# Fitting an antibody to a bacterial DUF4242 protein

The surface this antibody Fv covers on a bacterial DUF4242 domain-containing protein is mostly helix and loop, with a hydrophobic patch beside a stretch rich in charged side chains. All structures and binding changes here are computed predictions, not experimental observations.

Target sequence: MPTFMIVRDIPGASAMTEEQASQTVAMSEGTLTAMRGEGKDIAQERSFVVGDNIFCVYNASSAELIHEHSKRTGIPLTSVREVAGEIQHDTSGY

Starting design: VH: QVQLQQPGAELVRPGASVKLSCKASGYTFTNYNMNWFKQRPDQGLEWIGRILIALNYVHYNQKFKDKAILTVDRSSSTAYMQLSSLTSEDSAVYYCTRMDLADSDVELEDYWGQGTSVTVSS VL: DVVMTQTPLSLPVSLGDQASISCRSSQTLLDEYGDEDLHWYLQKPGQSPKLLIYKASERESGVPDRFSGSGSGTDFTLKISRVEAEDLGVYFCSQYDITSATFGGGTKLEIK

Predicted starting complex, target first:
Amino acid sequence: MPTFMIVRDIPGASAMTEEQASQTVAMSEGTLTAMRGEGKDIAQERSFVVGDNIFCVYNASSAELIHEHSKRTGIPLTSVREVAGEIQHDTSGY
Amino acid sequence: QVQLQQPGAELVRPGASVKLSCKASGYTFTNYNMNWFKQRPDQGLEWIGRILIALNYVHYNQKFKDKAILTVDRSSSTAYMQLSSLTSEDSAVYYCTRMDLADSDVELEDYWGQGTSVTVSS
Amino acid sequence: DVVMTQTPLSLPVSLGDQASISCRSSQTLLDEYGDEDLHWYLQKPGQSPKLLIYKASERESGVPDRFSGSGSGTDFTLKISRVEAEDLGVYFCSQYDITSATFGGGTKLEIK
């Protein structure tokens, strides 16, 4: 299943309280759960809050599902790009 | 049932501020957005802004960014709009609304409060 | 910003007439998924707006089939095949997305 890198520009993202972050997760995952119940292949893998941005890694059968999730939730979507691959260093000697 | 409850009327003096409420029920408040609109008989509907409640993310119409402040109280599932420095141009009906954003696979749902009539009089 | 222009501003009719209302946007409302993000609302006196048509042509649940929407890009039309008394009021076209919402100026459907 393809992997997508998502950028969301959200002023104040790094200032979210634990409660706000938990409610954001519940809102976003609630929509993803509904989409999966409709037979759509989409899941959040991980997300990183960096400054005024949230960077998300999703697995989905198409980029259209990523756009649908953002449209249904209202969460800003700045860009969606398919991940071409992963580059991994060996740091086991460190 | 989704309901958005607004007080029916507010009478205020020029130069004052007013804080309008919108009590939500029948759904998980933090899972959705809240929009506010201004309606005068001669100007149709003007969008003031939208708050995405979980993220506390507010997008304002630039026309209203110095007039309106959108906030929420999550514990009471209530959205608020504070209007400042009121003039007769602020006399209008103000609606809160949950406008679900549509896509091709989902029927559009939106829900409107009944509106609060604000009268600014000297 | 998207500007929405409705014509006519007032549409006097007799009950049973056909009615046609136009909406023009300042930019295309066709999104990247092929959806026309144009919606139609009816506001009856003393009431909040109610959604009738979404995505240019899809009727909301409970809306009679005498209402139909059509159009694409920047030009859209709402038609009422046989006007009934319950259809009277002000019709708005609208668009909205994550960052904004815009309503047209309205068309008042009223008895001659």
């Amino acid at each position: 299943m393809p992997t997508f890198m998502i950028v969301r520009d959200i002023p104040g993202a790094s200032a979210m309280t634990e409660e706000q972050a938990s409610q954001t997760v519940a809102m976003s995952e609630g929509t993803l759960t509904a989409m999966r119940g409709e037979g759509k292949d989409i899941a959040q893998e991980r997300s990183f809050v960096v400054g005024d941005n949230i960077f998300c890694v999703y697995n989905a059968s198409s980029a259209e599902l990523i756009h649908e999730h953002s449209k249904r939730t209202g969460i800003p979507l700045t860009s969606v790009r398919e991940v071409a691959g992963e580059i991994q260093h060996d740091t086991s000697g460190y | 049932q989704v309901q958005l409850q607004q007080p029916g009327a507010e009478l205020v003096r020029p130069g004052a501020s007013v804080k309008l409420s919108c009590k939500a029920s029948g759904y998980t408040f933090t899972n959705y957005n809240m929009n506010w609109f201004k309606q005068r008989p001669d100007q149709g509907l003007e969008w003031i802004g939208r708050i995405l409640i979980a993220l506390n993310y507010v997008h304002y119409n630039q026309k209203f960014k110095d007039k309106a402040i959108l906030t929420v109280d999550r514990s009471s599932s209530t959205a608020y709009m504070q209007l400042s420095s009121l003039t007769s141009e602020d006399s209008a009906v103000y609606y809160c609304t949950r406008m679900d954003l549509a896509d091709s696979d989902v029927e559009l749902e939106d829900y409107w409060g009944q509106g609060t009539s604000v009268t600014v009089s000297s | 910003d998207v500007v929405m222009t409705q014509t006519p501003l007032s549409l006097p009719v007799s009950l049973g007439d056909q009615a046609s209302i136009s909406c023009r946007s300042s930019q295309t409302l066709l999104d990247e998924y092929g959806d026309e993000d144009l919606h139609w609302y009816l506001q009856k006196p003393g009431q909040s707006p109610k959604l009738l048509i979404y995505k240019a042509s899809e009727r909301e649940s409970g809306v009679p089939d005498r209402f139909s929407g059509s159009g694409s890009g920047t030009d859209f039309t709402l038609k009422i095949s046989r006007v009934e008394a319950e259809d009277l009021g002000v019709y708005f076209c609208s668009q909205y997305d994550i960052t904004s919402a815009t309503f047209g100026g309205g068309t008042k459907l009223e008895i001659k």

Numbering runs sequentially along each chain rather than following an antibody scheme. The starting design is the initial running best.

## Around the hydrophobic patch

How do heavy-chain L52F and light-chain I98R together affect binding?

Prediction: Very unfavourably. Originally, the CDR-H2 leucine rests against target M27 and I75, and the CDR-L3 isoleucine against target G74. The variant yields no reliable bound structure. Both replacements are larger and may crowd the interface, but neither can be singled out.

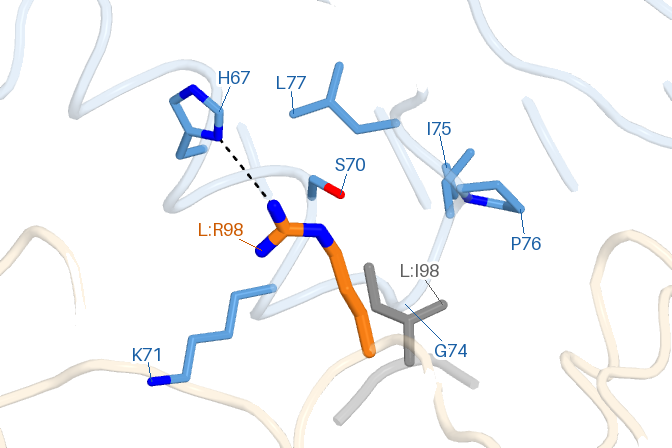
Light-chain I98R near target S70, K71, G74 and P76, with the old side chain gray, the new one orange and target residues blue. Each close-up shows one of several predicted models, with close polar atoms joined by dashes; the text goes by what most predictions agree on, which may be fewer bonds.

Is a variant with heavy-chain L55V and L101H a better binder than the running best?

Prediction: No, it binds worse. In CDR-H2, leucine touches target I10, T24 and I75, while the shorter valine reaches only T24. In CDR-H3, histidine loses leucine's contact with target K71. Either loss of packing could be responsible.

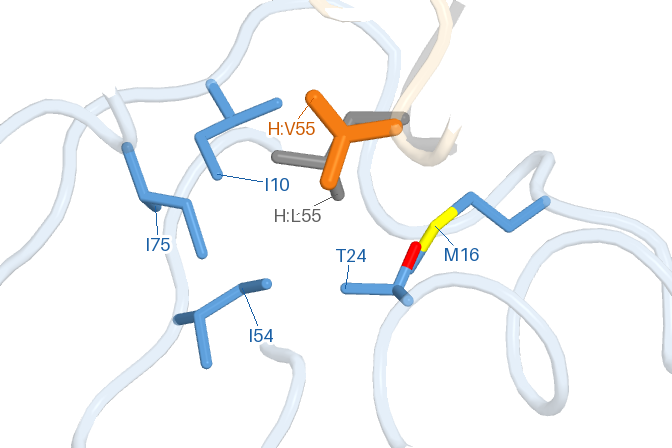
Heavy-chain L55V with target I10, M16, T24 and I75.

## CDR-H3 and the neighbouring heavy-chain loops

With heavy-chain D103S and V106K, does the binder hold on as well as before?

Prediction: Yes, and even better. The aspartate lies against target E68, pairing two negative charges. Neither new residue makes a lasting contact, but heavy-chain A102 now meets target R72, and heavy-chain N33 hydrogen-bonds to the backbone of target T73. Relief of repulsion is a plausible cause, though the swaps are not tested separately. Both enter the running best.

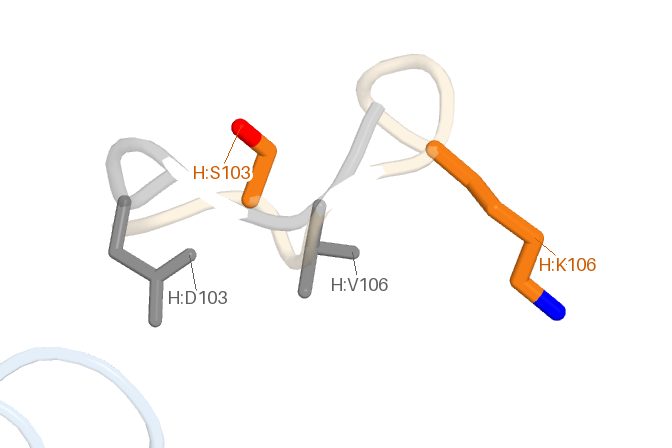
Heavy-chain D103S and V106K, with the old binder laid onto the new pose and no target residue close enough to draw.

How do heavy-chain N33S and N56T change engagement with the target?

Prediction: They leave it about unchanged. Serine in CDR-H1 gives up the hydrogen bond to target T73, while threonine in CDR-H2 forms one with target Q20, which asparagine only grazes. The loss and gain may cancel, and neither swap is kept.

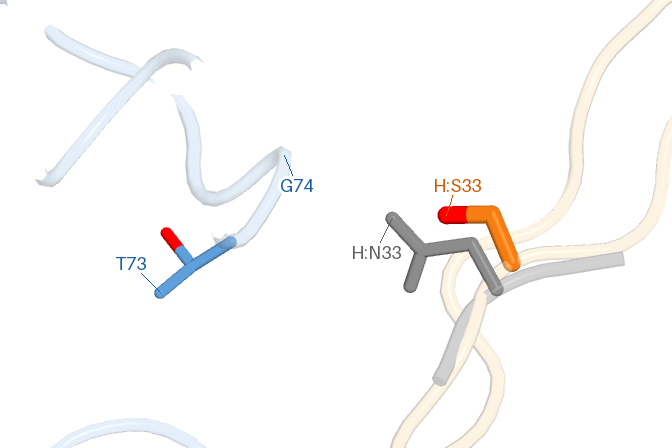
Heavy-chain N33S beside target T73 and G74.

Would heavy-chain L55M make the binder bind any differently?

Prediction: Yes, more strongly. Methionine keeps leucine's contacts with target I10 and T24 and trades I75 for M16. Its longer, flexible side chain probably suits this hydrophobic patch better, even though heavy-chain A54 loses a backbone hydrogen bond to target T24. The swap joins the running best.

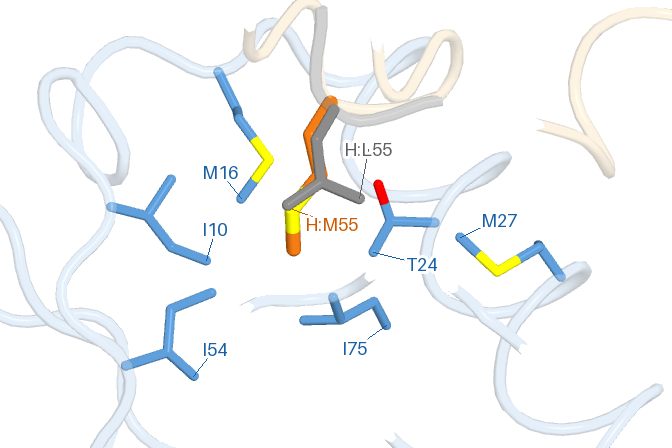
Heavy-chain L55M among target I10, M16, T24 and I75.

Does heavy-chain A102P compromise binding?

Prediction: Yes, it does. Alanine nestles against target K71 and R72, whereas proline keeps no stable contact. Its ring restricts the backbone and may hold CDR-H3 in a less suitable shape.

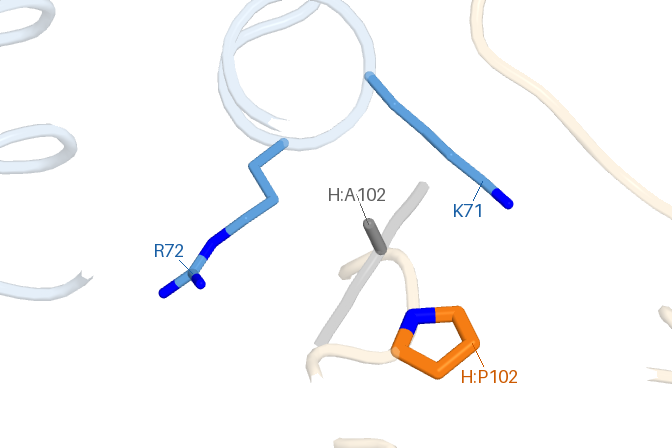
Heavy-chain A102P beside target K71 and R72.

Is heavy-chain E109K favourable or unfavourable?

Prediction: Neither; it looks neutral. This CDR-H3 position has no persistent target contact with either residue, which probably explains why it tolerates a charge reversal. Nearby contacts shift without net benefit, and the swap is not kept.

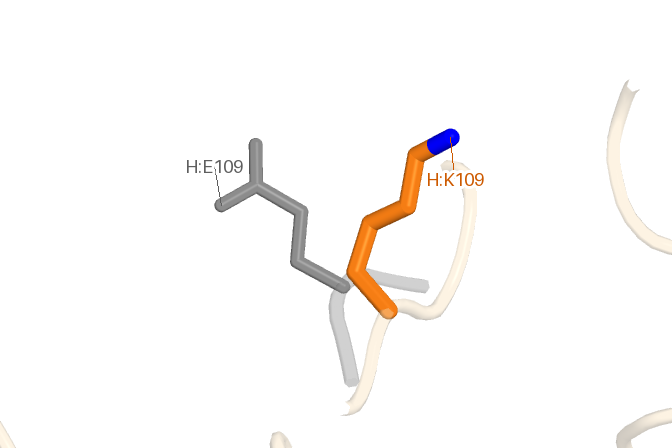
Heavy-chain E109K, with no target residue close enough to draw.

Do heavy-chain T30Y and N31K make a better binder?

Prediction: No, it is about equal. Tyrosine retains threonine's contact with target Q23 and adds A26, while lysine, like asparagine, only brushes target M27. Extra bulk in this part of CDR-H1 appears to add little, so the running best stands.

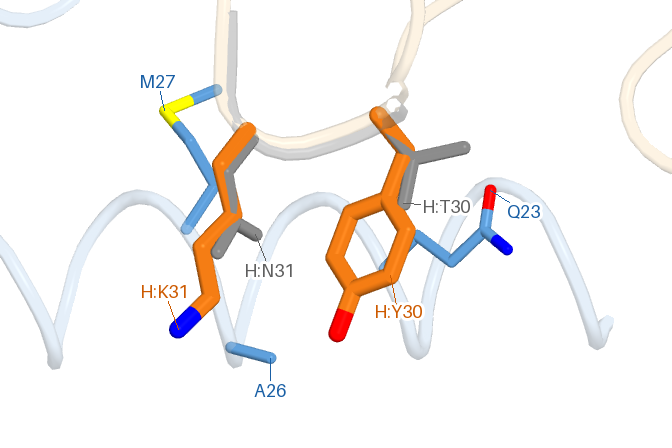
Heavy-chain T30Y and N31K near target Q23, A26 and M27.

## The charged helix and the loops around it

Does the binder hold on as well with heavy-chain A102I and light-chain E32V?

Prediction: No, it holds on less well. Isoleucine only skims target R72, where alanine sits against both K71 and R72. In CDR-L1, valine touches target H67, as glutamate does. The lost packing suggests a poor fit for the branched isoleucine, but removing the glutamate's charge could also matter.

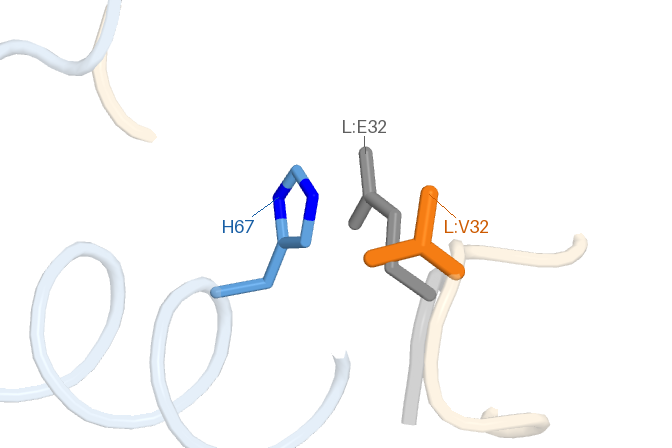
Light-chain E32V beside target H67.

What do heavy-chain T30S and light-chain Y33F do to engagement?

Prediction: They weaken it. Serine still touches target Q23. The CDR-L1 tyrosine lies against target H67, E68 and K71, whereas phenylalanine exchanges K71 for E64. Losing the lysine contact may matter, although each swap also removes a small group, a methyl or a hydroxyl, and their effects cannot be separated.

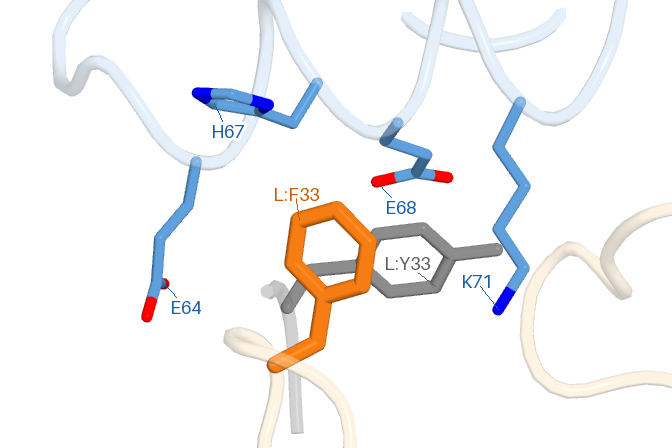
Light-chain Y33F with target E64, H67, E68 and K71.

Would heavy-chain M55L with A102S bind any differently from the running best?

Prediction: Yes, far more weakly. Leucine regains target I75 but gives up M16, undoing an earlier predicted gain. Serine keeps target R72 but loses K71, which may add to the cost.

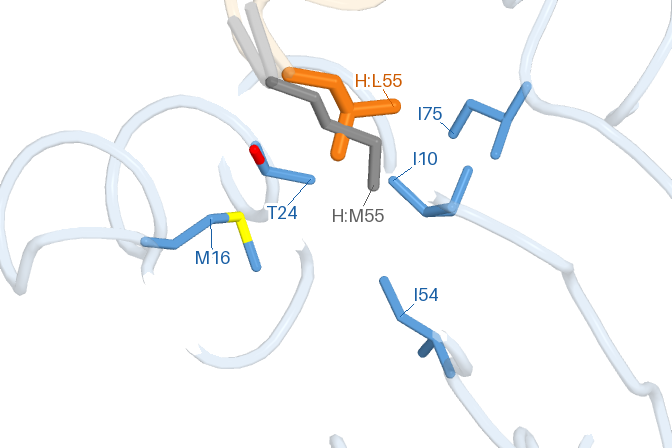
Heavy-chain M55L among target I10, M16, T24 and I75.

Is binding compromised by heavy-chain D105K?

Prediction: Yes, it is. This CDR-H3 aspartate sits near the like-charged target E38, yet lysine finds no steady partner there. The contacts do not explain the decline. One possibility is repulsion from target K40, which forms a salt bridge with the aspartate in the starting design.

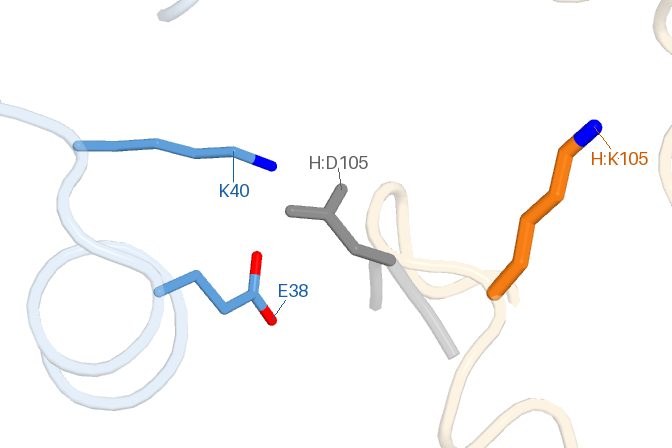
Heavy-chain D105K near target E38 and K40.

Do heavy-chain D105G and light-chain Y33D help or hinder binding?

Prediction: Neither, on balance. Glycine removes the negative charge near target E38. The new aspartate forms a salt bridge with target K71, as light-chain D35 now does, but gives up tyrosine's packing on target H67 and E68. Charge pairing may simply offset lost packing, and neither swap is kept.

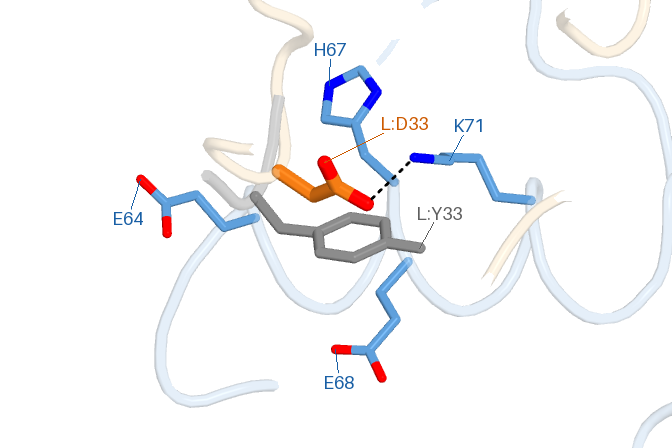
Light-chain Y33D with target E64, H67, E68 and K71.

Does a variant with heavy-chain M55L and D105A outdo the running best?

Prediction: No, it binds far worse. Alanine touches target E38 without the charge conflict, while leucine again trades target M16 for I75. Both variants that restore leucine suffer large predicted losses, supporting methionine here, though the accompanying swaps may contribute.

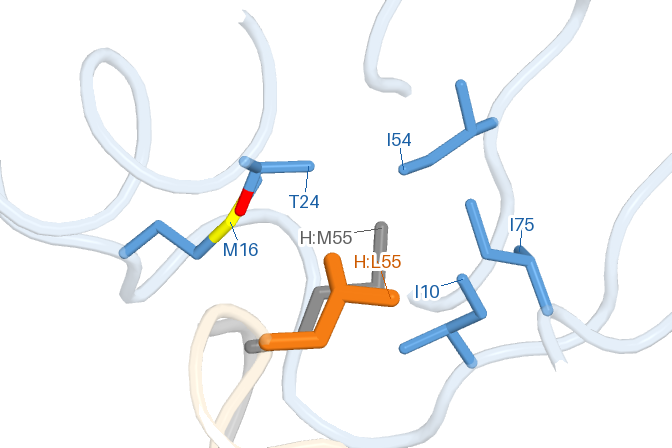
Heavy-chain M55L with target I10, M16, T24 and I75.

With heavy-chain S104G and light-chain Y33L, is the hold on the target maintained?

Prediction: Yes, and it improves. Leucine preserves tyrosine's contacts with target H67, E68 and K71 and adds E64, probably by lying against the nonpolar portions of these side chains. Serine lightly touches target E38 and R72; glycine also brushes K40 and E68, perhaps letting CDR-H3 settle closer. The credit belongs to the pair, and both enter the running best.

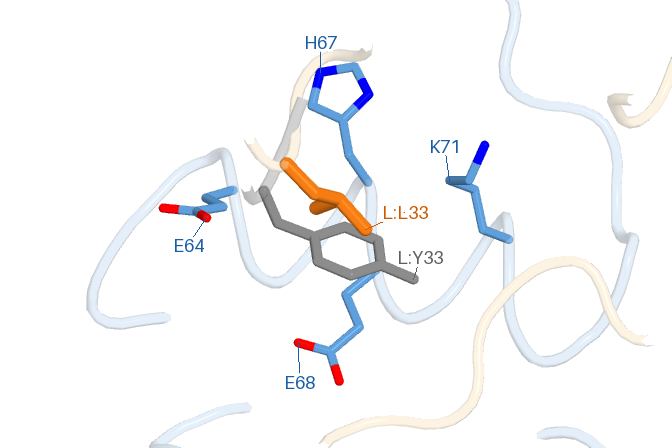
Light-chain Y33L against target E64, H67, E68 and K71.

## CDR-H2 and the contacts at K71 on the target

How is engagement altered by heavy-chain L52I and A102P?

Prediction: It weakens. Isoleucine touches target G74 in place of leucine's contact with I75. Proline keeps target K71 and forms a backbone hydrogen bond with it, but loses R72. Proline alone is already predicted to be unfavourable, so isoleucine's share is unclear.

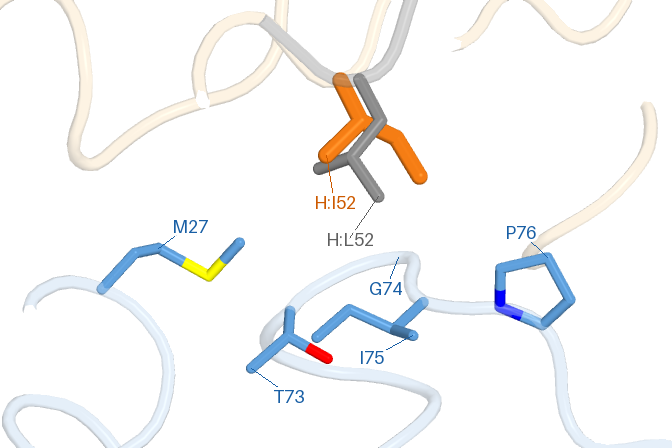
Heavy-chain L52I near target M27, G74 and I75.

Would heavy-chain A54L with light-chain D37E change how the binder binds?

Prediction: Yes, it binds much more weakly. Alanine fits against target Q23, T24 and M27, while leucine loses T24, and heavy-chain T30, N33 and L52 each lose a contact too. In CDR-L1, glutamate preserves aspartate's salt bridge to target K71. The bulkier leucine may push the heavy chain away, though the pair leaves this unproven.

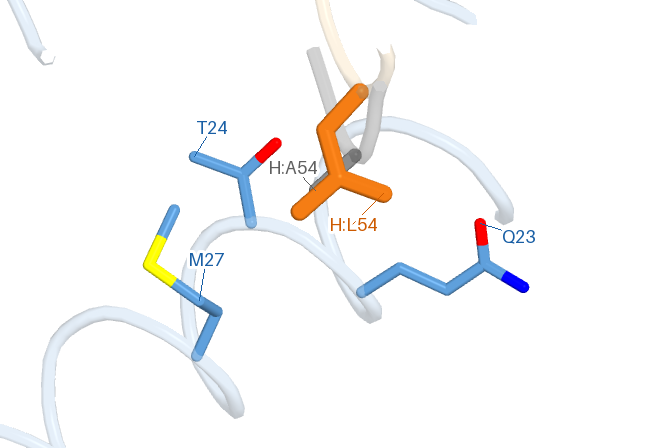
Heavy-chain A54L against target Q23, T24 and M27.

## What this target wants

The best design overall carries heavy-chain L55M, D103S, S104G and V106K with light-chain Y33L. It is predicted to bind far better than the starting design, with a confidently modelled interface.

Final design: VH: QVQLQQPGAELVRPGASVKLSCKASGYTFTNYNMNWFKQRPDQGLEWIGRILIAMNYVHYNQKFKDKAILTVDRSSSTAYMQLSSLTSEDSAVYYCTRMDLASGDKELEDYWGQGTSVTVSS VL: DVVMTQTPLSLPVSLGDQASISCRSSQTLLDELGDEDLHWYLQKPGQSPKLLIYKASERESGVPDRFSGSGSGTDFTLKISRVEAEDLGVYFCSQYDITSATFGGGTKLEIK

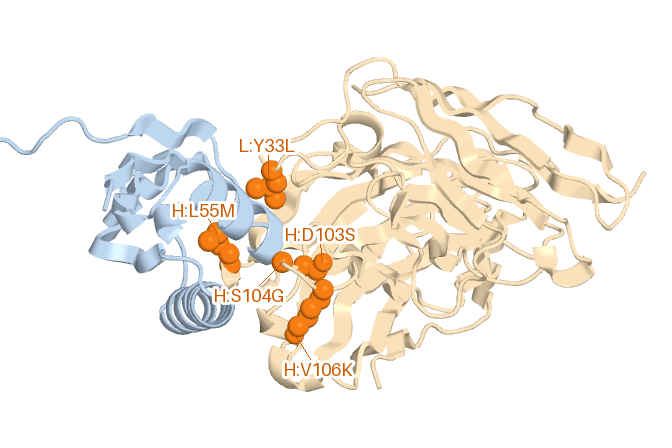
The whole final complex, with the target pale blue, the binder pale orange and side chains that differ from the start as orange spheres.

At the hydrophobic patch, the predictions favour a long, flexible methionine at heavy-chain 55, reaching target I10, M16 and T24. Around it, the best design retains a small heavy-chain A54, heavy-chain L52 against target I75, and heavy-chain Y57 against target I10, P11 and P76.

On the charged helix, they favour surrounding target K71 with both charge and packing. Light-chain D31 and D37 supply salt bridges, while light-chain L33 and heavy-chain L101 and A102 supply nonpolar contact. Small, uncharged residues at heavy-chain 103 and 104 suit the area near target E68, though each comes with a partner swap.

The predictions argue against leucine at heavy-chain 55, proline at heavy-chain 102 and lysine at heavy-chain 105. With less certainty, because the swaps are paired, they also discourage extra bulk at heavy-chain 52, 54 and 102 and at light-chain 98.